# Fitting a nanobody to a methyltransferase domain

A methionine sits amid this binding site, its greasy side chain surrounded by the long CDR3 loop of a nanobody. It belongs to the target, a bacterial methylated-DNA-[protein]-cysteine S-methyltransferase DNA binding domain-containing protein.

Target: MTKFQNTFDRAVWKIVSEIPRGRVMSYGDVARAAGYPRHARMVSKAISRSQETLPWYRVVRSDRTLAFEYGSDAYQKQQKLLKNEGVKIINKKVLSAESEKDKDLDEILWGPSDI

Starting nanobody: EVQLVESGGGLVQPGGSLRLSCAASGRTSSIDVMAWYRQAPGKGRELVAGIFSDGTTKYADSVKGRFTISRDNAKNTLYLQMNSLRPEDTAVYYCVAAKLFRGSFGYYVFKSFVYWGQGTLVTVSS

Predicted structure:
Amino acid sequence: MTKFQNTFDRAVWKIVSEIPRGRVMSYGDVARAAGYPRHARMVSKAISRSQETLPWYRVVRSDRTLAFEYGSDAYQKQQKLLKNEGVKIINKKVLSAESEKDKDLDEILWGPSDI
Amino acid sequence: EVQLVESGGGLVQPGGSLRLSCAASGRTSSIDVMAWYRQAPGKGRELVAGIFSDGTTKYADSVKGRFTISRDNAKNTLYLQMNSLRPEDTAVYYCVAAKLFRGSFGYYVFKSFVYWGQGTLVTVSS
Repeated sequence: MTKFQNTFDRAVWKIVSEIPRGRVMSYGDVARAAGYPRHARMVSKAISRSQETLPWYRVVRSDRTLAFEYGSDAYQKQQKLLKNEGVKIINKKVLSAESEKDKDLDEILWGPSDI
Repeated sequence: EVQLVESGGGLVQPGGSLRLSCAASGRTSSIDVMAWYRQAPGKGRELVAGIFSDGTTKYADSVKGRFTISRDNAKNTLYLQMNSLRPEDTAVYYCVAAKLFRGSFGYYVFKSFVYWGQGTLVTVSS
């Protein structure tokens, strides 16, 4: 594991582990949050290198689609895990939560976060 | 890096008023929410009031109608006006600032950074 890869992986693992239940990030979101905004394409391999179980299923493509081939075992597992957390998937896409922005602010402020 | 310094705490009689101040310095431009927390002796910290960068305010039920949170953006200073104080308001009051991560999907995902002040003591007693 190169020095860059080790630093990158640890940053990605931290971000992914912090995605709350019922919420998703894109691969680009994870890269940006980890401090590597131009390295989104490396995020999936970083996740796969984790020795700890991560909530990998909370990471999706920027177009809101799941990362795996439709109908594959991995796709079905991700879909089930997201649905179990209340994430709505319609026409193979995770729904945008634009209509719930104020509710999300309340949950962030009063939830189990570091505040 | 953000530094927060509270002031304005002290001893006040029941029914009295105090105004707490929190001066913020450092990299304050990306702060999405500021808040007051308090911790009474033997209790955990509890949220008192918060104000988001868009001006939205939220209050704990126990202080609604008595406390007012506000911010002076020109001075980077957060305020808590506390009126009609009661003995149960006795606590150390902390200023908090948070940067929230807004993902691509229209909501805040998590708190990226949280900064705490050192606290200021408010005692409400006869």

Every structure and outcome here is computed rather than measured. Numbering is sequential along each chain, with no antibody scheme. Each design makes swaps in the incumbent, the best binder so far, and replaces it only by improving on it.

## CDR3 around the target's Met25 and Asp29

Q: Does swapping Ser104 to His make the nanobody bind more tightly or more loosely?

A: More loosely, the prediction says. Serine hydrogen-bonds to the target's Asp29 through both backbone and side chain. Histidine yields no reliable pose, perhaps because its ring cannot reproduce that geometry.

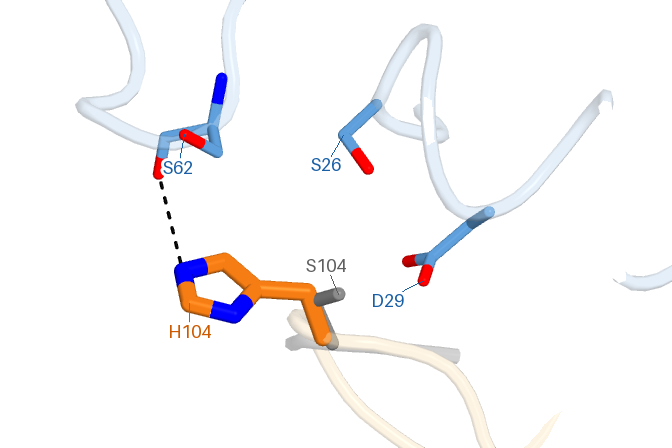
Ser104 (gray) to His (orange), with the target's Ser26, Asp29 and Ser62 in blue. These views use one predicted model apiece and draw its polar contacts as dashes; the description keeps to bonds found in a majority of the models.

Q: Does Tyr107 to Arg favor binding or disfavor it?

A: It disfavors predicted binding. Tyrosine rests against the target's Arg23 and Ala97 and hydrogen-bonds to its Val24 backbone. Arginine leaves the pose uncertain, and may be repelled by Arg23.

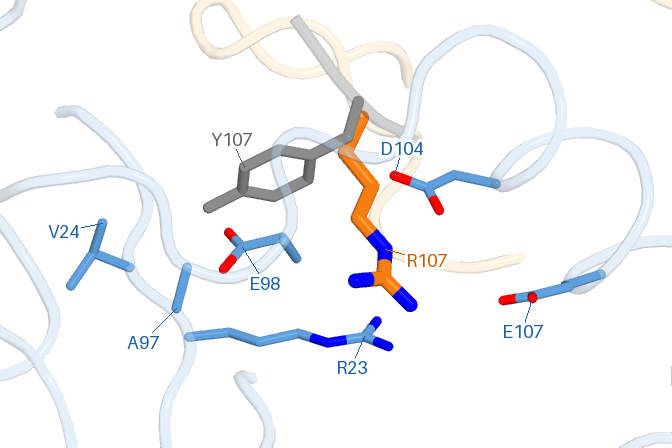
Tyr107 to Arg, with the target's Arg23, Val24 and Ala97.

Q: Imagine changing only Phe101 to Ser. How would affinity compare?

A: Predicted affinity is lower. The ring lies against the target's Met25, Asp29, Arg32 and Ala33. Serine is probably too small to cover that surface, and no dependable pose emerges.

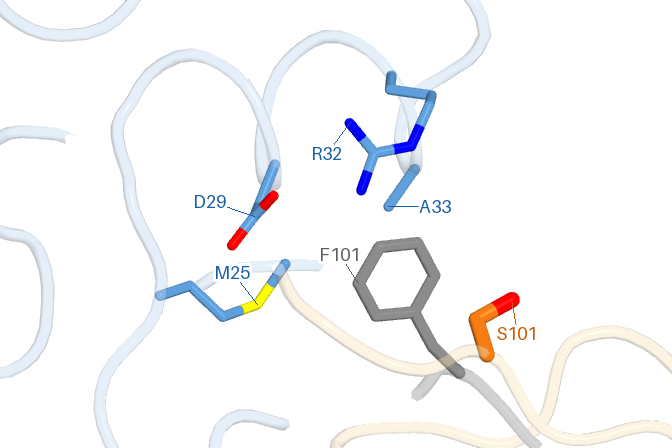
Phe101 to Ser, with the target's Met25, Asp29, Arg32 and Ala33.

Q: Does Phe110 to His retain, exceed or fall short of the incumbent's binding?

A: It is predicted to fall short. Phenylalanine touches the target's Ile15 and Met25. The histidine version cannot be placed confidently; a polar ring likely suits these oily neighbors poorly.

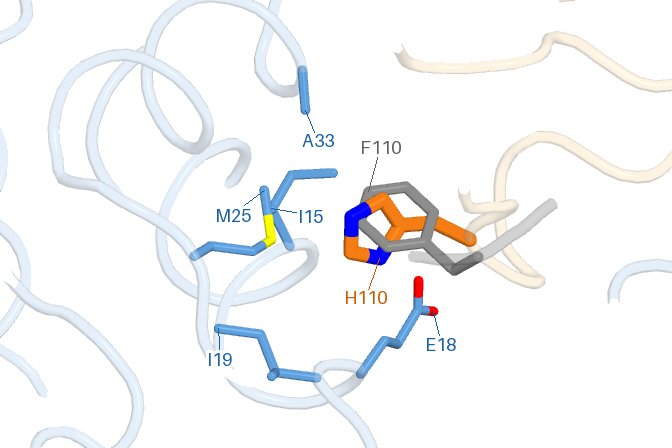
Phe110 to His, with the target's Ile15 and Met25.

Q: Is binding tighter or looser with Phe101 to Arg?

A: Looser in the model, with no trustworthy pose. A flexible, charged chain presumably cannot replace the ring against the target's Met25, especially beside its positive Arg32.

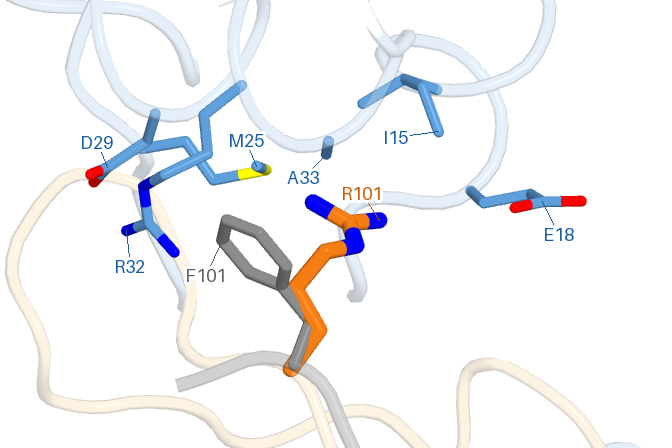
Phe101 to Arg, laid onto the earlier pose, with the target's Met25, Asp29 and Arg32.

Q: Does Gly103 to Glu help binding or hurt it?

A: It hurts predicted binding badly. Glycine only grazes the target's Asp29 and Arg32, yet glutamate leaves the pose unresolved. The loop may need glycine's flexibility, or Asp29 may repel the new acid.

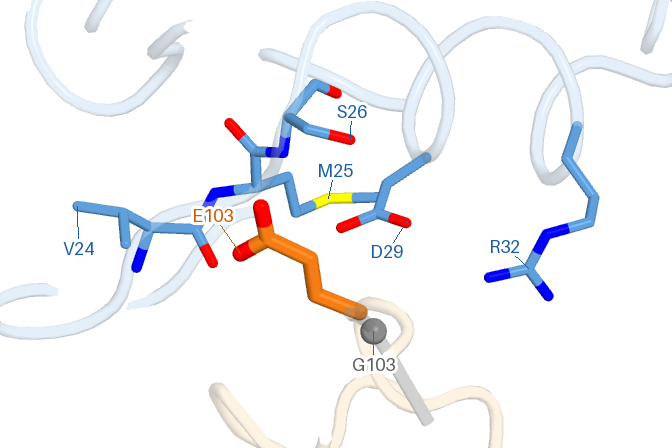
Gly103 to Glu, laid onto the earlier pose, with the target's Asp29 and Arg32.

Q: Suppose the only swap is Val109 to Glu. What happens to affinity?

A: It is expected to drop. Valine nestles against the target's Ile19 and Met25, while its backbone hydrogen-bonds to Arg23. Glutamate gives no convincing pose, plausibly because burying a charge is costly.

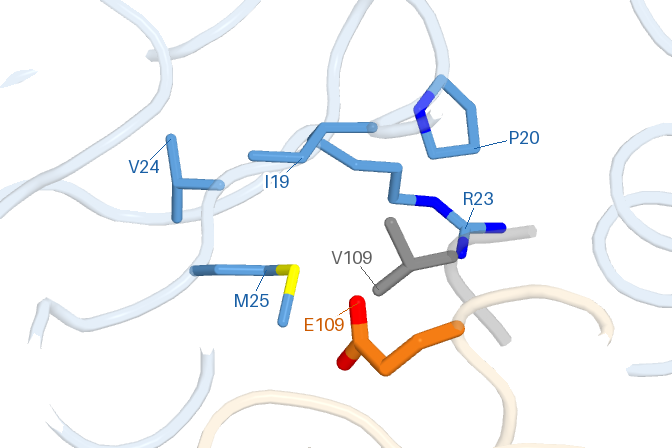
Val109 to Glu, with the target's Ile19, Arg23 and Met25.

Q: Does Phe101 to Tyr match, exceed or trail the incumbent?

A: It exceeds it in predicted binding and becomes the incumbent. Tyrosine keeps the ring's contacts and adds hydrogen bonds to the target's Arg32 and Asp29 backbone, a likely source of the gain.

The pose also shifts. The binder's Phe52 and Asp54 reach the target's Lys101, the latter through a salt bridge, and binder Lys58 meets target Leu105. Meanwhile, the binder's Tyr107 loses its earlier contacts.

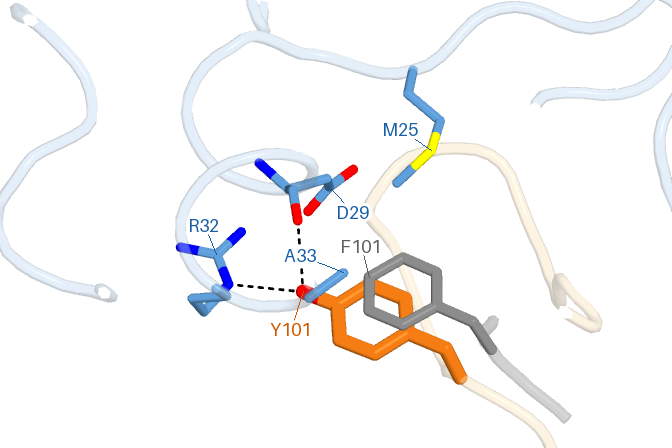
Phe101 to Tyr, with the target's Met25, Asp29, Arg32 and Ala33.

## The binder's loops and the flanking helices

Q: Together, do Tyr101 to Leu, Val109 to Tyr and Ser112 to Tyr tighten or loosen binding?

A: They loosen modelled binding greatly, leaving no reliable pose. In the incumbent, Val109 now touches the target's Ile108 and Leu109, and Ser112 meets its Lys14 and Glu18. Losing Tyr101's hydrogen bonds or crowding these other spots could be responsible, but no swap is isolated.

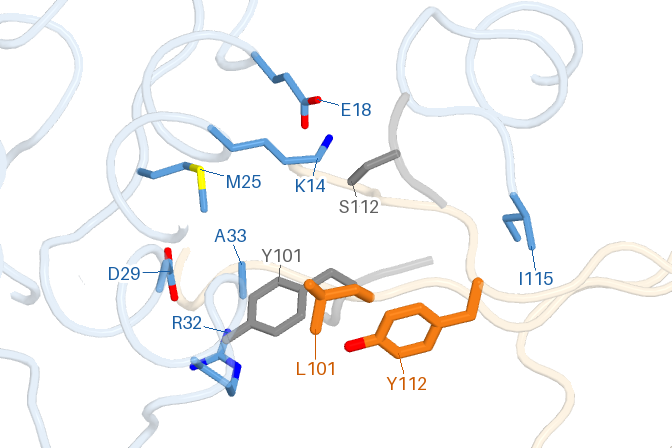
Tyr101 to Leu and Ser112 to Tyr, with the target's Lys14, Glu18, Asp29 and Arg32.

Q: Is Val109 to Pro favorable or unfavorable?

A: Unfavorable, by prediction. Proline trades the target's Ile108 and Leu109 for its Pro20. The binder's Val114 gains contact with target Trp110, apparently too little to repay the lost packing.

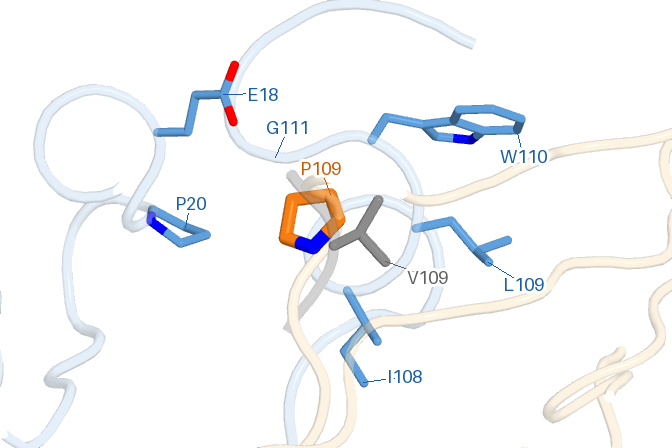
Val109 to Pro, with the target's Pro20, Ile108 and Leu109.

Q: Picture Gly103 to Asn, Ser104 to Glu and Phe110 to Asn combined. How does affinity compare?

A: Computed affinity is far lower, and the pose is uncertain. Glutamate puts an acid where serine bonds to the target's Asp29, while asparagine replaces a ring touching its Ile15, Glu18, Met25 and Ala33. Either could hurt, as could losing glycine.

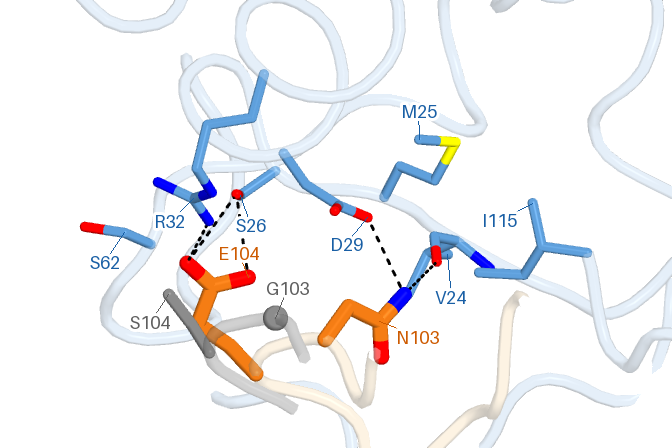
Gly103 to Asn and Ser104 to Glu, with the target's Ser26, Asp29 and Arg32.

Q: With Lys58 to Phe, Val109 to Tyr and Ser112 to Asp, does binding hold, rise or fall short?

A: It falls far short in the prediction. Tyr109 adds hydrogen bonds to the target's backbone from Leu109 to Gly111. Asp112 forms a salt bridge with target Lys14 but sits near the like-charged Glu18. Phe58 still touches target Leu105, yet it and the binder's Phe52 and Asp54 all lose hold of target Lys101. Repulsion and lost contacts may outweigh the new bonds.

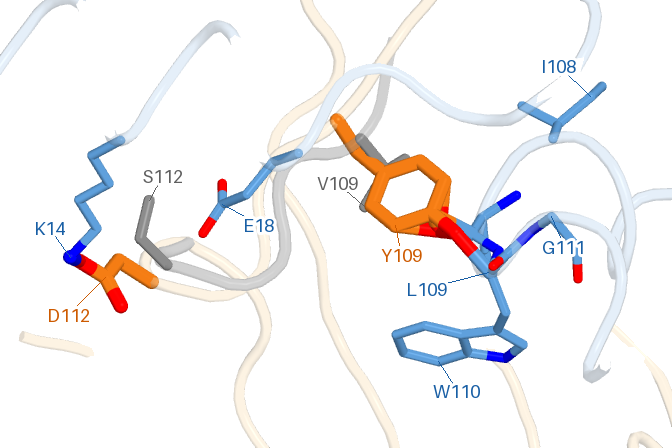
Val109 to Tyr and Ser112 to Asp, with the target's Lys14, Glu18, Leu109 and Trp110.

Q: Does Ser104 to Gly give a tighter or looser binder?

A: A much looser one, as modelled, with no credible pose. Glycine removes the hydroxyl that bonds to the target's Asp29 and may slacken the loop. Since histidine also loses, serine's particular size and chemistry seem to matter.

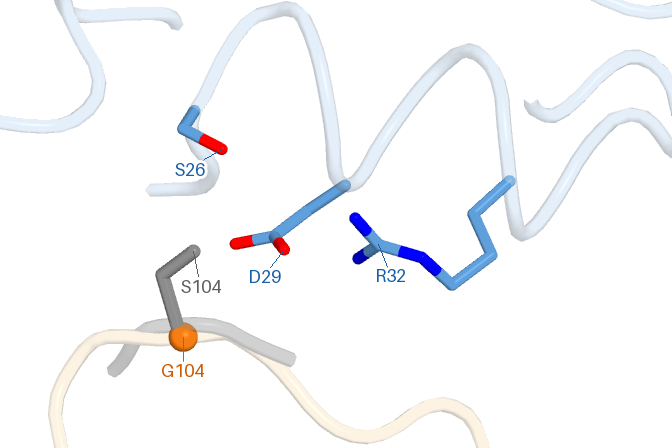
Ser104 to Gly, with the target's Ser26, Asp29 and Arg32.

Q: Do Ala98 to Val, Val109 to Pro and Phe110 to Leu together favor or disfavor binding?

A: They favor predicted binding, and all three enter the incumbent. Val98 just brushes the target's Ile108 and Leu109, and Pro109 touches its Pro20 and Ile108. Leu110 keeps target Ile15 and Glu18 but releases Met25 and Ala33, whose backbone now accepts a hydrogen bond from binder Tyr101. The binder's Asp54 loses its salt bridge.

Proline alone loses, so its companions seem to matter, though neither can claim individual credit.

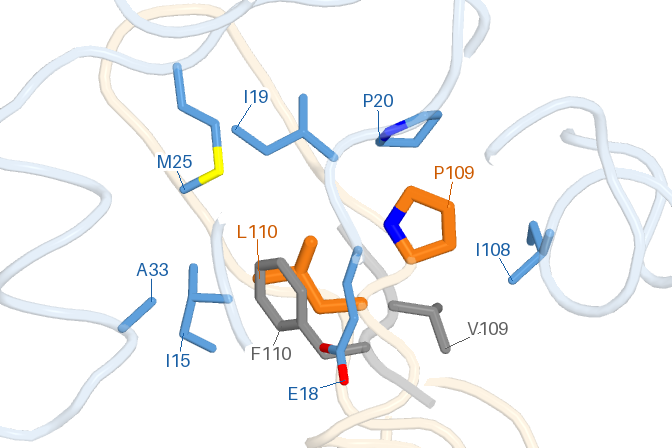
Phe110 to Leu and Val109 to Pro, with the target's Ile15, Glu18, Pro20 and Ile108.

## CDR1 and the target's Leu105 helix

Q: Imagine the incumbent with just Val33 to Tyr. Where does affinity go?

A: Predicted affinity rises, making this the incumbent. Tyrosine preserves contact with the target's Leu105 and hydrogen-bonds to its Asp106, which valine's side chain cannot do. The pose shifts, bringing binder Leu47 against Asp106 and binder Pro109 against target Leu105 and Leu109. Both the bond and the repacking may contribute.

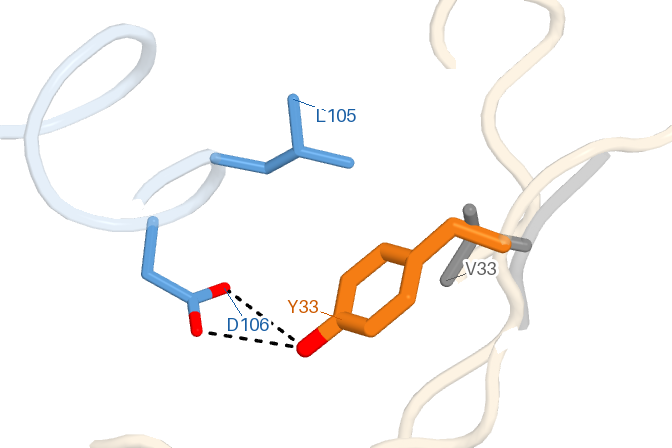
Val33 to Tyr, with the target's Leu105 and Asp106.

## CDR3 side chains beside the target's Met25

Q: Does Phe105 to Leu retain, exceed or fall short of the incumbent's binding?

A: It roughly retains predicted binding, so phenylalanine stays. Leucine keeps the target's Met25, Ser26 and Arg64 but gives up Val24, Val60 and Ser62. New contacts may compensate: binder Tyr101 leans on target Arg32, and binder Ser104 hydrogen-bonds to Ser26.

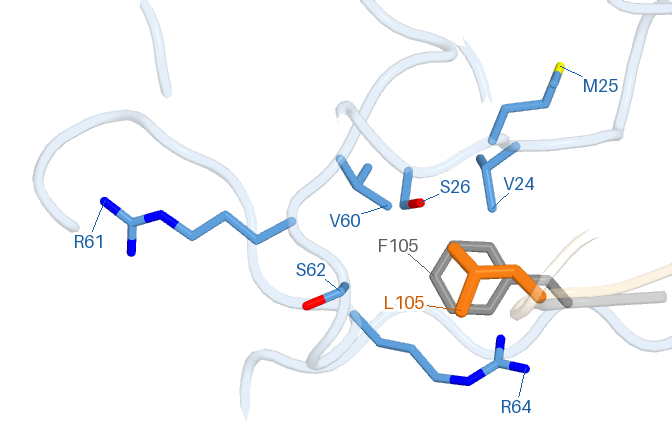
Phe105 to Leu, with the target's Met25, Ser26, Val60 and Arg64.

Q: Does Leu110 to Gly tighten or loosen the grip?

A: It loosens the predicted grip sharply. Leucine now lies against the target's Glu18 and Met25. Glycine probably leaves a gap there, and the binder cannot be placed reliably.

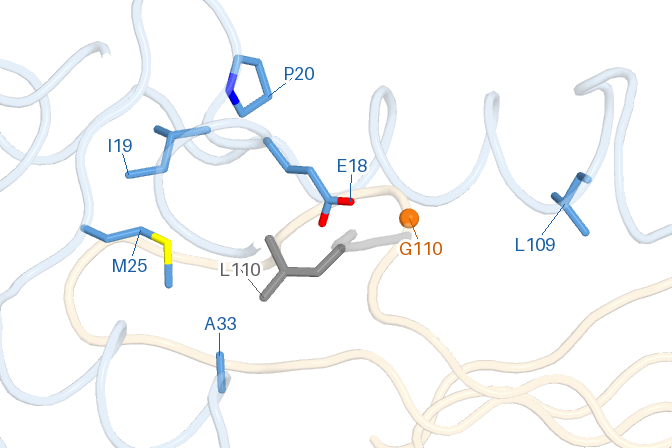
Leu110 to Gly, with the target's Glu18 and Met25.

## The whole interface

The best design carries Val33 to Tyr, Ala98 to Val, Phe101 to Tyr, Val109 to Pro and Phe110 to Leu. Its modelled interface is confident, and its predicted binding is far better than the starting nanobody's.

Final nanobody: EVQLVESGGGLVQPGGSLRLSCAASGRTSSIDYMAWYRQAPGKGRELVAGIFSDGTTKYADSVKGRFTISRDNAKNTLYLQMNSLRPEDTAVYYCVAVKLYRGSFGYYPLKSFVYWGQGTLVTVSS

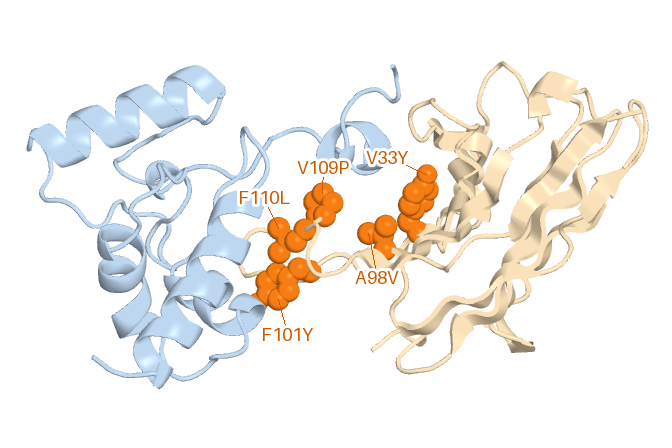
The final complex, with the target pale blue, the binder pale orange and the changed side chains as orange spheres.

What does this target want? The predictions favor a CDR3 that covers the target's Met25 with nonpolar side chains and hydrogen-bonds around it. On the binder, that means tyrosine at 101, glycine at 103, serine at 104 and a substantial hydrophobic residue at 110. Phenylalanine or leucine serves at 105, while proline at 109 is favored only alongside its companion swaps.

Along the target's Leu105 helix, they favor tyrosine at binder position 33. It joins the binder's Tyr37 and Lys58 around target Asp106, while binder Val114 and Trp116 cover target Trp110.

The predictions argue against arginine at binder positions 101 or 107, glutamate at 103 or 109, histidine at 104 or 110, and stripping back the side chains at 101, 104 or 110. They favor added hydrogen bonds most clearly where the swapped residue also keeps its existing packing.